# Mutating a nanobody against HPr

The target is HPr from Mycoplasmatota, a phosphocarrier protein involved in bacterial sugar uptake. The modelled site is a largely helical surface with both hydrophobic and charged side chains.

Target sequence: MVTFSGTVIDKLGFHARPASKVAKLAAEFKSEVKIFTGEKSGNAKSIMNIMALGIKSGADFRFEITGEDENEAAKAIKDLIIAEKLILE

Starting nanobody: QGQLVESGGGLVQPGGSLRLSCADAGSIDDVDLLGWYRQAPGKERELVARILIGVRINYADFVKGRFTISRDNAKSTLYLQMNSLKPEDTAMYYCAKGDLIGGKTTIAYWGQGTRVTVSA

The two are predicted to dock like this:
Amino acid sequence: MVTFSGTVIDKLGFHARPASKVAKLAAEFKSEVKIFTGEKSGNAKSIMNIMALGIKSGADFRFEITGEDENEAAKAIKDLIIAEKLILE
Amino acid sequence: QGQLVESGGGLVQPGGSLRLSCADAGSIDDVDLLGWYRQAPGKERELVARILIGVRINYADFVKGRFTISRDNAKSTLYLQMNSLKPEDTAMYYCAKGDLIGGKTTIAYWGQGTRVTVSA
Repeated sequence: MVTFSGTVIDKLGFHARPASKVAKLAAEFKSEVKIFTGEKSGNAKSIMNIMALGIKSGADFRFEITGEDENEAAKAIKDLIIAEKLILE
Repeated sequence: QGQLVESGGGLVQPGGSLRLSCADAGSIDDVDLLGWYRQAPGKERELVARILIGVRINYADFVKGRFTISRDNAKSTLYLQMNSLKPEDTAMYYCAKGDLIGGKTTIAYWGQGTRVTVSA
């Protein structure tokens, strides 16, 4: 299992555009991809699950990725959310 | 078709280099798939390199580090840097953009192609 966390800097939060891209990208991997905010969680391969978390600007989130391609998935998803300016790095 | 225009093809000797460009009058920022394909005479069109969801890059096995795909979103341009060219790389090269739906790629637009000829 690979995990990473971030804090949303986008003024609109973890909104539909980055959520859609995360869901599409996560679906390319065999690993299970879960996203957390506090005690809430969802399947990050589902845009509806991500949006239902209501991750607002300034909120923390965490990904948990488990499977044979977990390292590759984690790198790709982290690169994507940085490229979308959802977090800094 | 659409608004994709390739350039940079030409005649080059084995071991040479070319840089292909693909300009899109629209935006390439929100595109699920940006890619380069090629078709040699009498053969089927095959993937060379692609960028998925702006971040995941795949190369065909025959590329083996010789080609590099990149993009410039501000200029709406996709690039293919081709180094160490071999005669078997001779083909018409096409850029493409498309969608990733249900884990399947669907090409929405093809360019007209630019010819690459590698011969002594």

Each chain is numbered sequentially, without an antibody numbering scheme. All structures and outcomes here are predictions, with no binding measurements behind them.

## 1. D30I, D32Q, V55Y and G103R

What happens when all three CDRs change together?

The predicted effect is strongly negative, and no reliable pose emerges. In the starting binder, D30 forms salt bridges with target R17 and K21, D32 pairs with target K24, and V55 rests on target L25 and L80. Lost charge pairing or added bulk could be responsible.

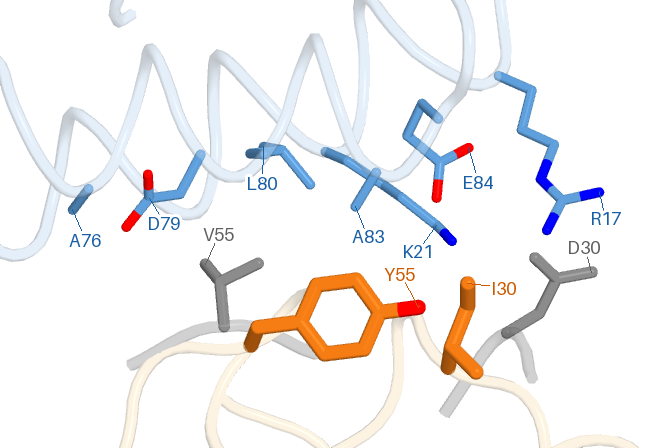
V55Y and D30I are overlaid on the earlier pose, with old side chains gray, new ones orange and target residues, including R17, K21 and L80, blue. In every panel, a dashed line is a polar contact in that particular model; a bond that most other predictions lack is treated as absent in the text.

## 2. V55L

Can leucine stand in for valine?

Predicted affinity decreases sharply. Valine meets target L25 and L80, whereas the mutant cannot be placed confidently. Both side chains are hydrophobic, so size or branching probably matters.

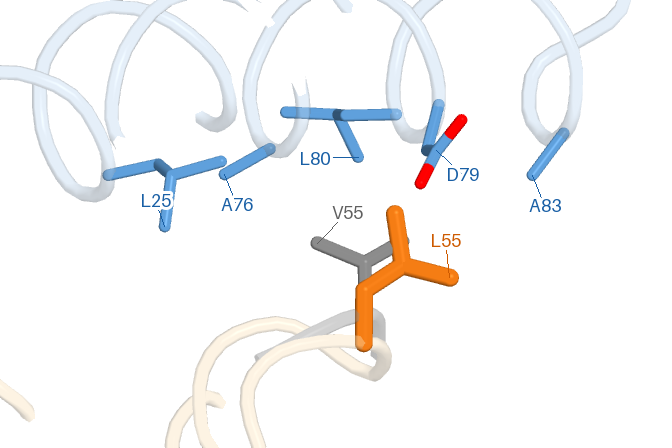
V55L is shown with target L25, D79 and L80.

## 3. D32Y

How does an aromatic ring fare in place of this acid?

It is predicted to be very harmful. Tyrosine cannot reproduce the salt bridge to target K24, and the pose becomes uncertain, suggesting that the charge pair helps anchor CDR1.

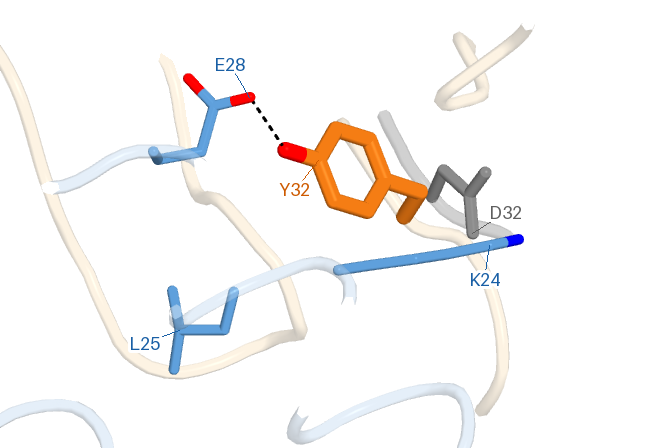
D32Y appears beside target K24, L25 and E28.

## 4. L52I and I53F

What follows from reshaping neighboring hydrophobic residues in CDR2?

Predicted affinity increases, and this design becomes the current lead. Binder I52 settles against target E28, which leucine only grazes. F53 retains contact with target K21, K24 and L25, though not L80 in this model. Elsewhere, binder R50 gains a salt bridge to target E28, while D30 loses its bridges to target R17 and K21. Neither mutation can be credited alone.

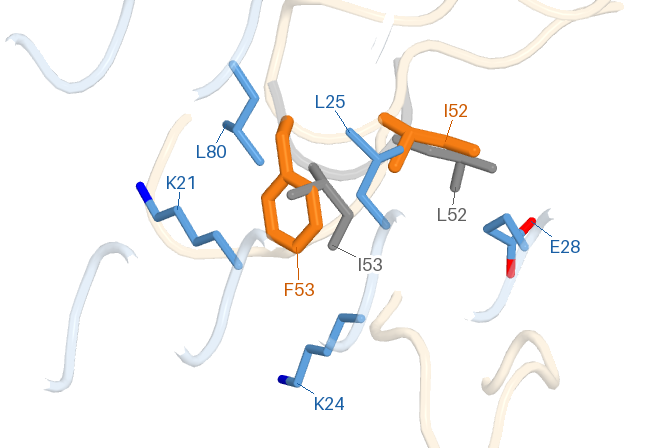
I53F and L52I are shown with target K21, K24, L25 and E28.

## 5. F53W and V55L

How does the interface respond to larger residues here?

They are predicted to destabilize the complex greatly. In the current lead, F53 lies against target K21, K24 and L25, and V55 against target D79 and L80; the mutant has no dependable pose. V55L is damaging alone in design 2, so tryptophan's share is unknown.

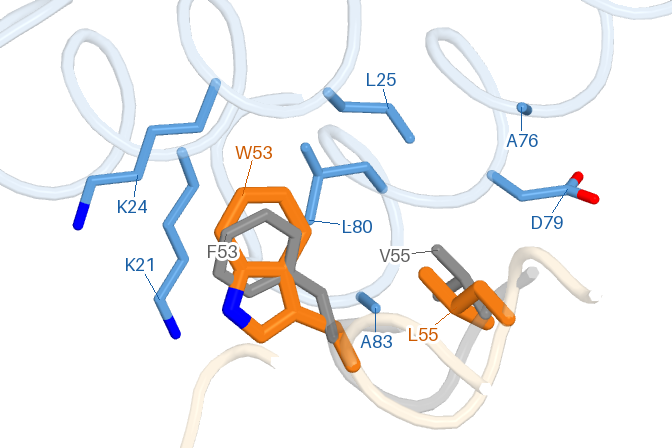
F53W and V55L appear with target K24, L25, D79 and L80.

## 6. I28F

What does phenylalanine do at this CDR1 position?

It is predicted to be helpful and joins the current lead. Neither the old nor the new side chain touches the target consistently, so contacts do not explain the gain.

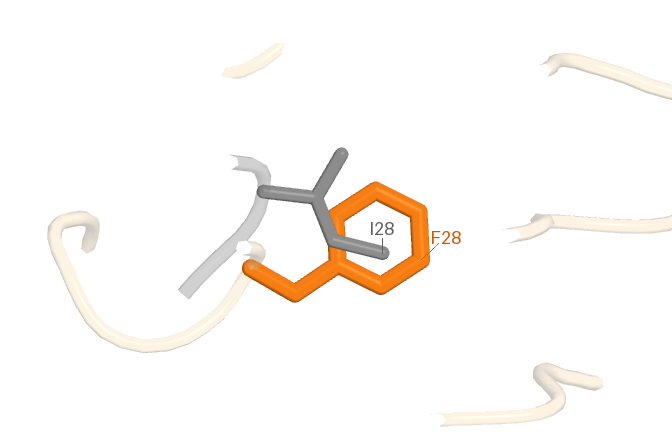
I28F is shown with no target residue near enough to draw.

## 7. D29A and F53Y

What comes of removing an acid and adding a ring hydroxyl?

The design is far inferior by the score, and its placement is unresolved. In the current lead, D29 only brushes target R17, while F53 contacts target K21, K24, L25 and L80. A hydroxyl may be costly near those leucines, although D29A could contribute.

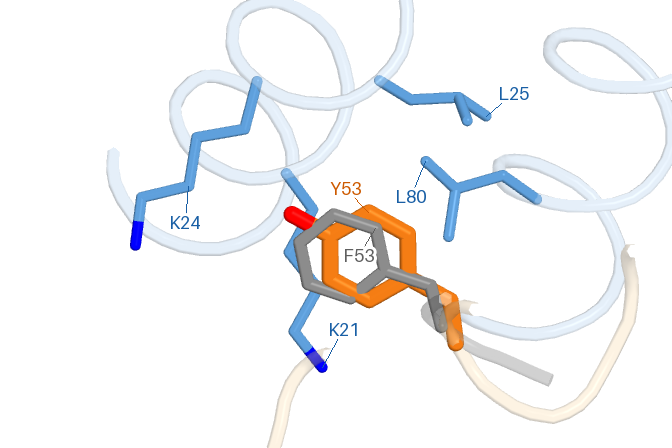
F53Y is shown among target K21, K24, L25 and L80.

## 8. F53S and V55M

Does shrinking one side chain balance lengthening another?

Predicted affinity falls steeply, with no trustworthy pose. Serine removes the ring that covers target L25 and its neighbors, and methionine may fit poorly at target D79 and L80. Either could explain the loss.

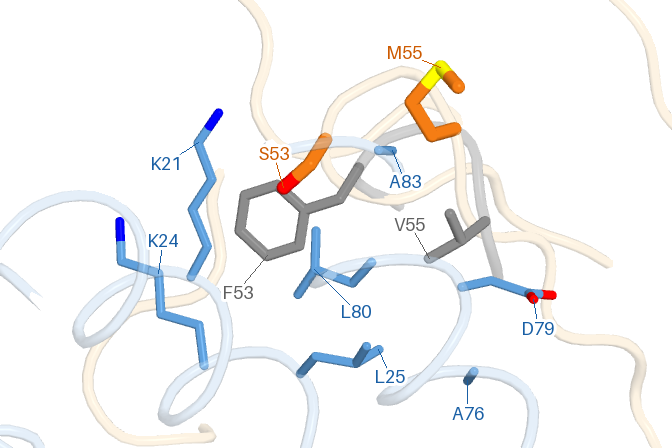
F53S and V55M appear with target K24, L25, D79 and L80.

## 9. F28I, L33F, I52L and F53L

How do two reversions combine with two new mutations?

Together they are predicted to be very harmful. L52 still meets target E28, and binder positions 28 and 33 make no lasting contact. L53 keeps target K24 and L25 but loses K21 and L80, while binder L100 loses a backbone hydrogen bond to target K24. Reduced packing at 53 plausibly contributes.

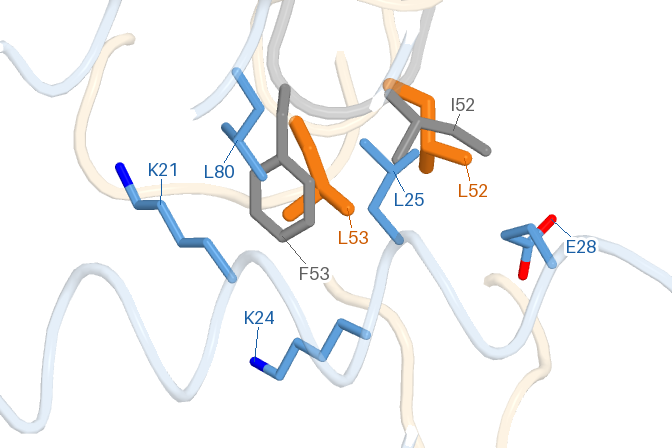
F53L and I52L are shown with target K21, L25, E28 and L80.

## 10. V55S

Is a small polar residue suitable at 55?

The predicted effect is strongly negative. Valine's packing against target D79 and L80 gives way to an uncertain pose. Taken with V55L, this suggests a need for a side chain both compact and hydrophobic.

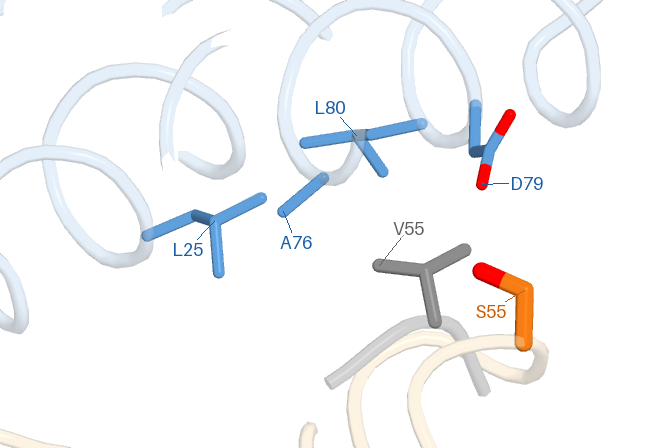
V55S appears near target D79 and L80.

## 11. F53Q and G103N

What happens with amides at these positions?

The design scores far below the current lead and cannot be positioned reliably. Binder G103 only skims target E28, so losing F53's broad nonpolar contact seems the likelier cause, though the mutations are not separated.

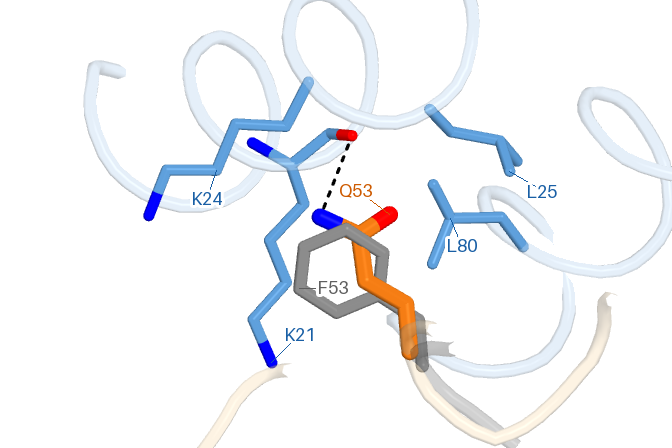
F53Q is shown with target K21, K24, L25 and L80.

## 12. L100E

How does a negative charge fare in CDR3?

It is predicted to destabilize the complex severely. Binder L100 leans on target E28 and makes a backbone hydrogen bond to target K24. The mutant has no convincing pose, plausibly because E28 repels the new glutamate.

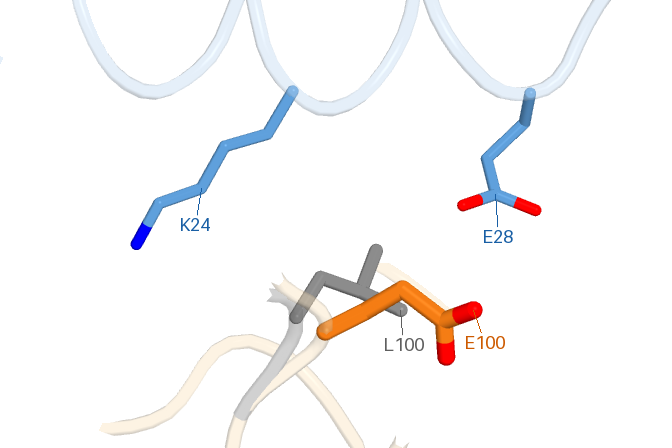
L100E appears beside target K24 and E28.

## 13. L33V, I52L, R56L and G102Y

What is the net effect of these scattered mutations?

Predicted affinity decreases. L56 keeps arginine's contacts with target L25 and F29, L52 still meets target E28, and binder positions 33 and 102 make no persistent contact. Binder F53 loses target L80, which may matter, but the contacts single out no mutation.

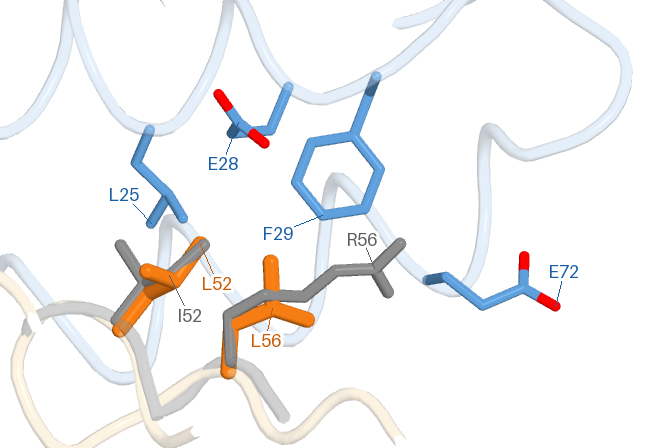
R56L and I52L are shown with target L25, E28, F29 and E72.

## 14. F53L

Can leucine replace the ring when nothing else is mutated?

The predicted effect is large and negative. L53 reaches target K21, K24 and L25 but not L80, and binder L100 again loses its backbone hydrogen bond. Binder V55 picks up target L25 without making good the loss. The ring seems to fill the site in a way leucine cannot.

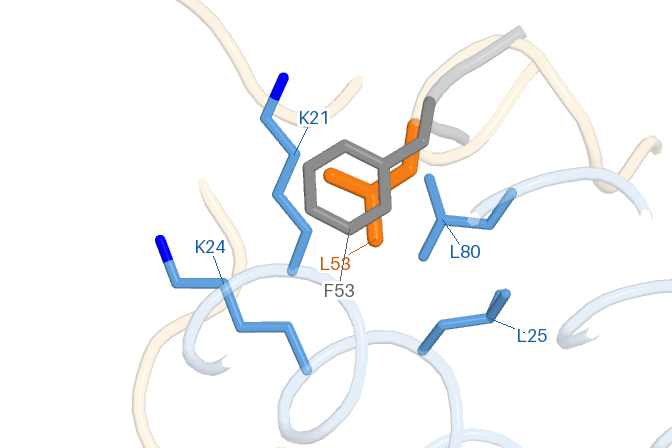
F53L appears among target K21, K24, L25 and L80.

## 15. R56Y and I101S

What do hydroxyl-bearing residues do at these positions?

They are predicted to stabilize the complex, and both enter the current lead. Y56 keeps target L25 and F29, adds packing against target E72 and A76, and hydrogen bonds to E72. Binder position 101 has no regular contact before or after. Tyrosine's combination of ring and hydrogen-bond donor is a plausible explanation, but it is not tested alone.

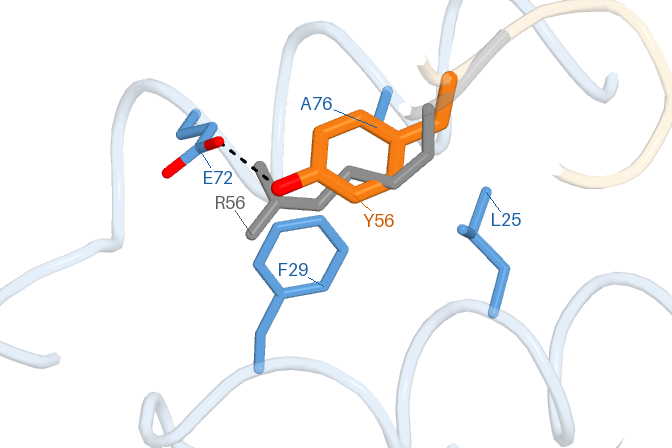
R56Y is shown with target L25, F29, E72 and A76.

## 16. I52L, F53L, Y56L and T105I

How does a leucine-rich CDR2 perform alongside a CDR3 mutation?

It is far inferior by the score. L53 loses target K21 and L80, L56 loses target E72 and A76, and binder R50 no longer pairs with target E28. L52 retains E28, and binder position 105 stays off the interface. The losses are consistent with the aromatic rings supplying useful reach.

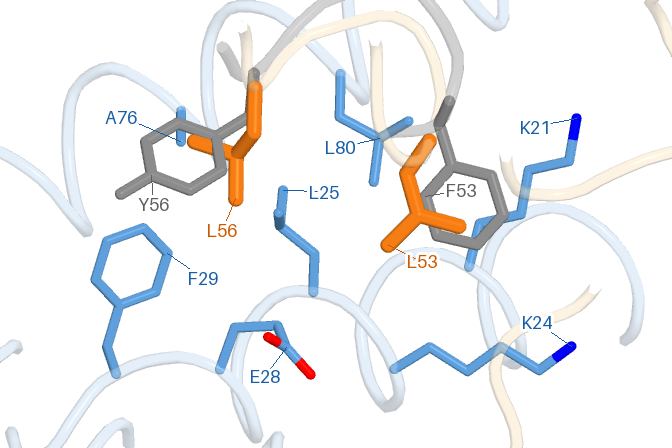
Y56L and F53L appear with target K21, L25, F29, A76 and L80.

## 17. L34V, R50K, I57T and A108L

What results from exchanging basic residues amid three other mutations?

The predicted effect is positive, and all four pass into the current lead. K50 preserves arginine's salt bridge to target E28, while the other mutated positions have no sustained target contact. The contacts leave this gain unexplained.

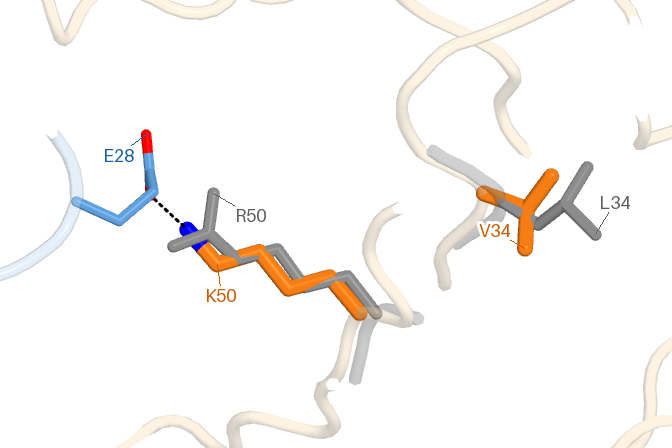
R50K and L34V are shown with target E28.

## 18. Y56M and L100R

What if methionine replaces tyrosine and a positive charge faces target E28?

Predicted affinity drops sharply. R100 forms a salt bridge with E28 but loses leucine's packing and backbone hydrogen bond with target K24. Binder K50 loses its own bridge to E28, and I52 loses target L25 and E28. M56 gains target E28 but gives up E72 and A76. The new charge pair may simply displace an existing one, and added packing by binder F53 and V55 does not compensate.

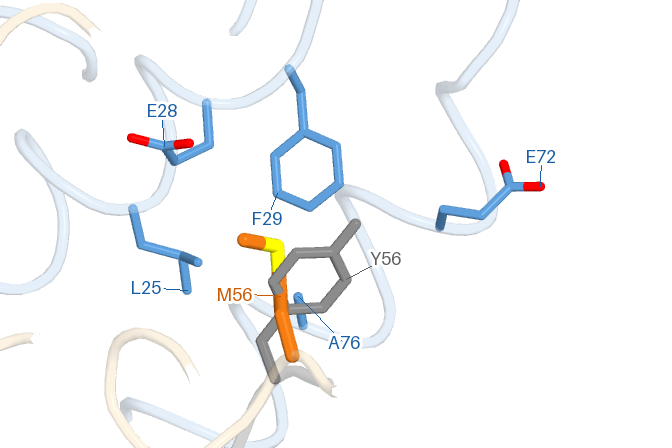
Y56M appears with target L25, E28, F29, E72 and A76.

## 19. F53Y and L100E

How do these previously seen mutations behave together?

The pair is predicted to be very harmful. Y53 keeps target K21, K24 and L80 but loses L25. E100 loses the packing and hydrogen bond with target K24 and sits near the like charge of target E28, supporting the repulsion inferred in design 12.

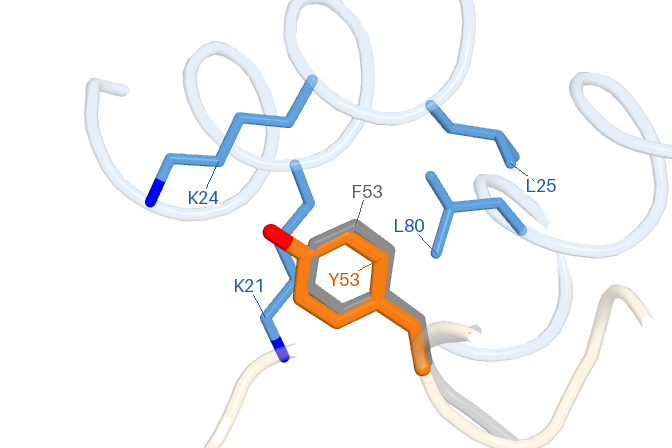
F53Y is shown beside target K21, K24, L25 and L80.

## The final design and what the predictions favor

Design 17 is the best overall, with predicted binding far better than the start. It carries I28F, L34V, R50K, L52I, I53F, R56Y, I57T, I101S and A108L.

Final sequence: QGQLVESGGGLVQPGGSLRLSCADAGSFDDVDLVGWYRQAPGKERELVAKIIFGVYTNYADFVKGRFTISRDNAKSTLYLQMNSLKPEDTAMYYCAKGDLSGGKTTILYWGQGTRVTVSA

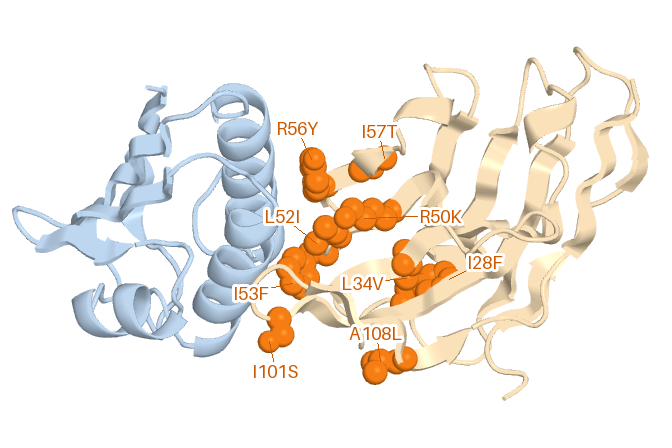
The final complex shows the target in pale blue, the binder in pale orange and side chains that differ from the start as orange spheres.

The predictions favor a closely fitted, largely hydrophobic CDR2. Phenylalanine at 53 spans target K21, K24, L25 and L80, compact valine at 55 meets target D79 and L80, and isoleucine at 52 rests on target L25 and E28. Tyrosine at 56 covers target L25, F29 and A76 while hydrogen bonding to E72.

Around this core, they favor aspartate at binder 32 for target K24, a basic residue at binder 50 for target E28, and leucine at binder 100, with its backbone hydrogen bond to K24. They disfavor leucine at 53, leucine or serine at 55, tyrosine at 32 and an acid at 100. Designs with polar or larger residues at 53, leucine or methionine at 56, or arginine at 100 also lose predicted affinity, although that evidence comes only from combined mutations.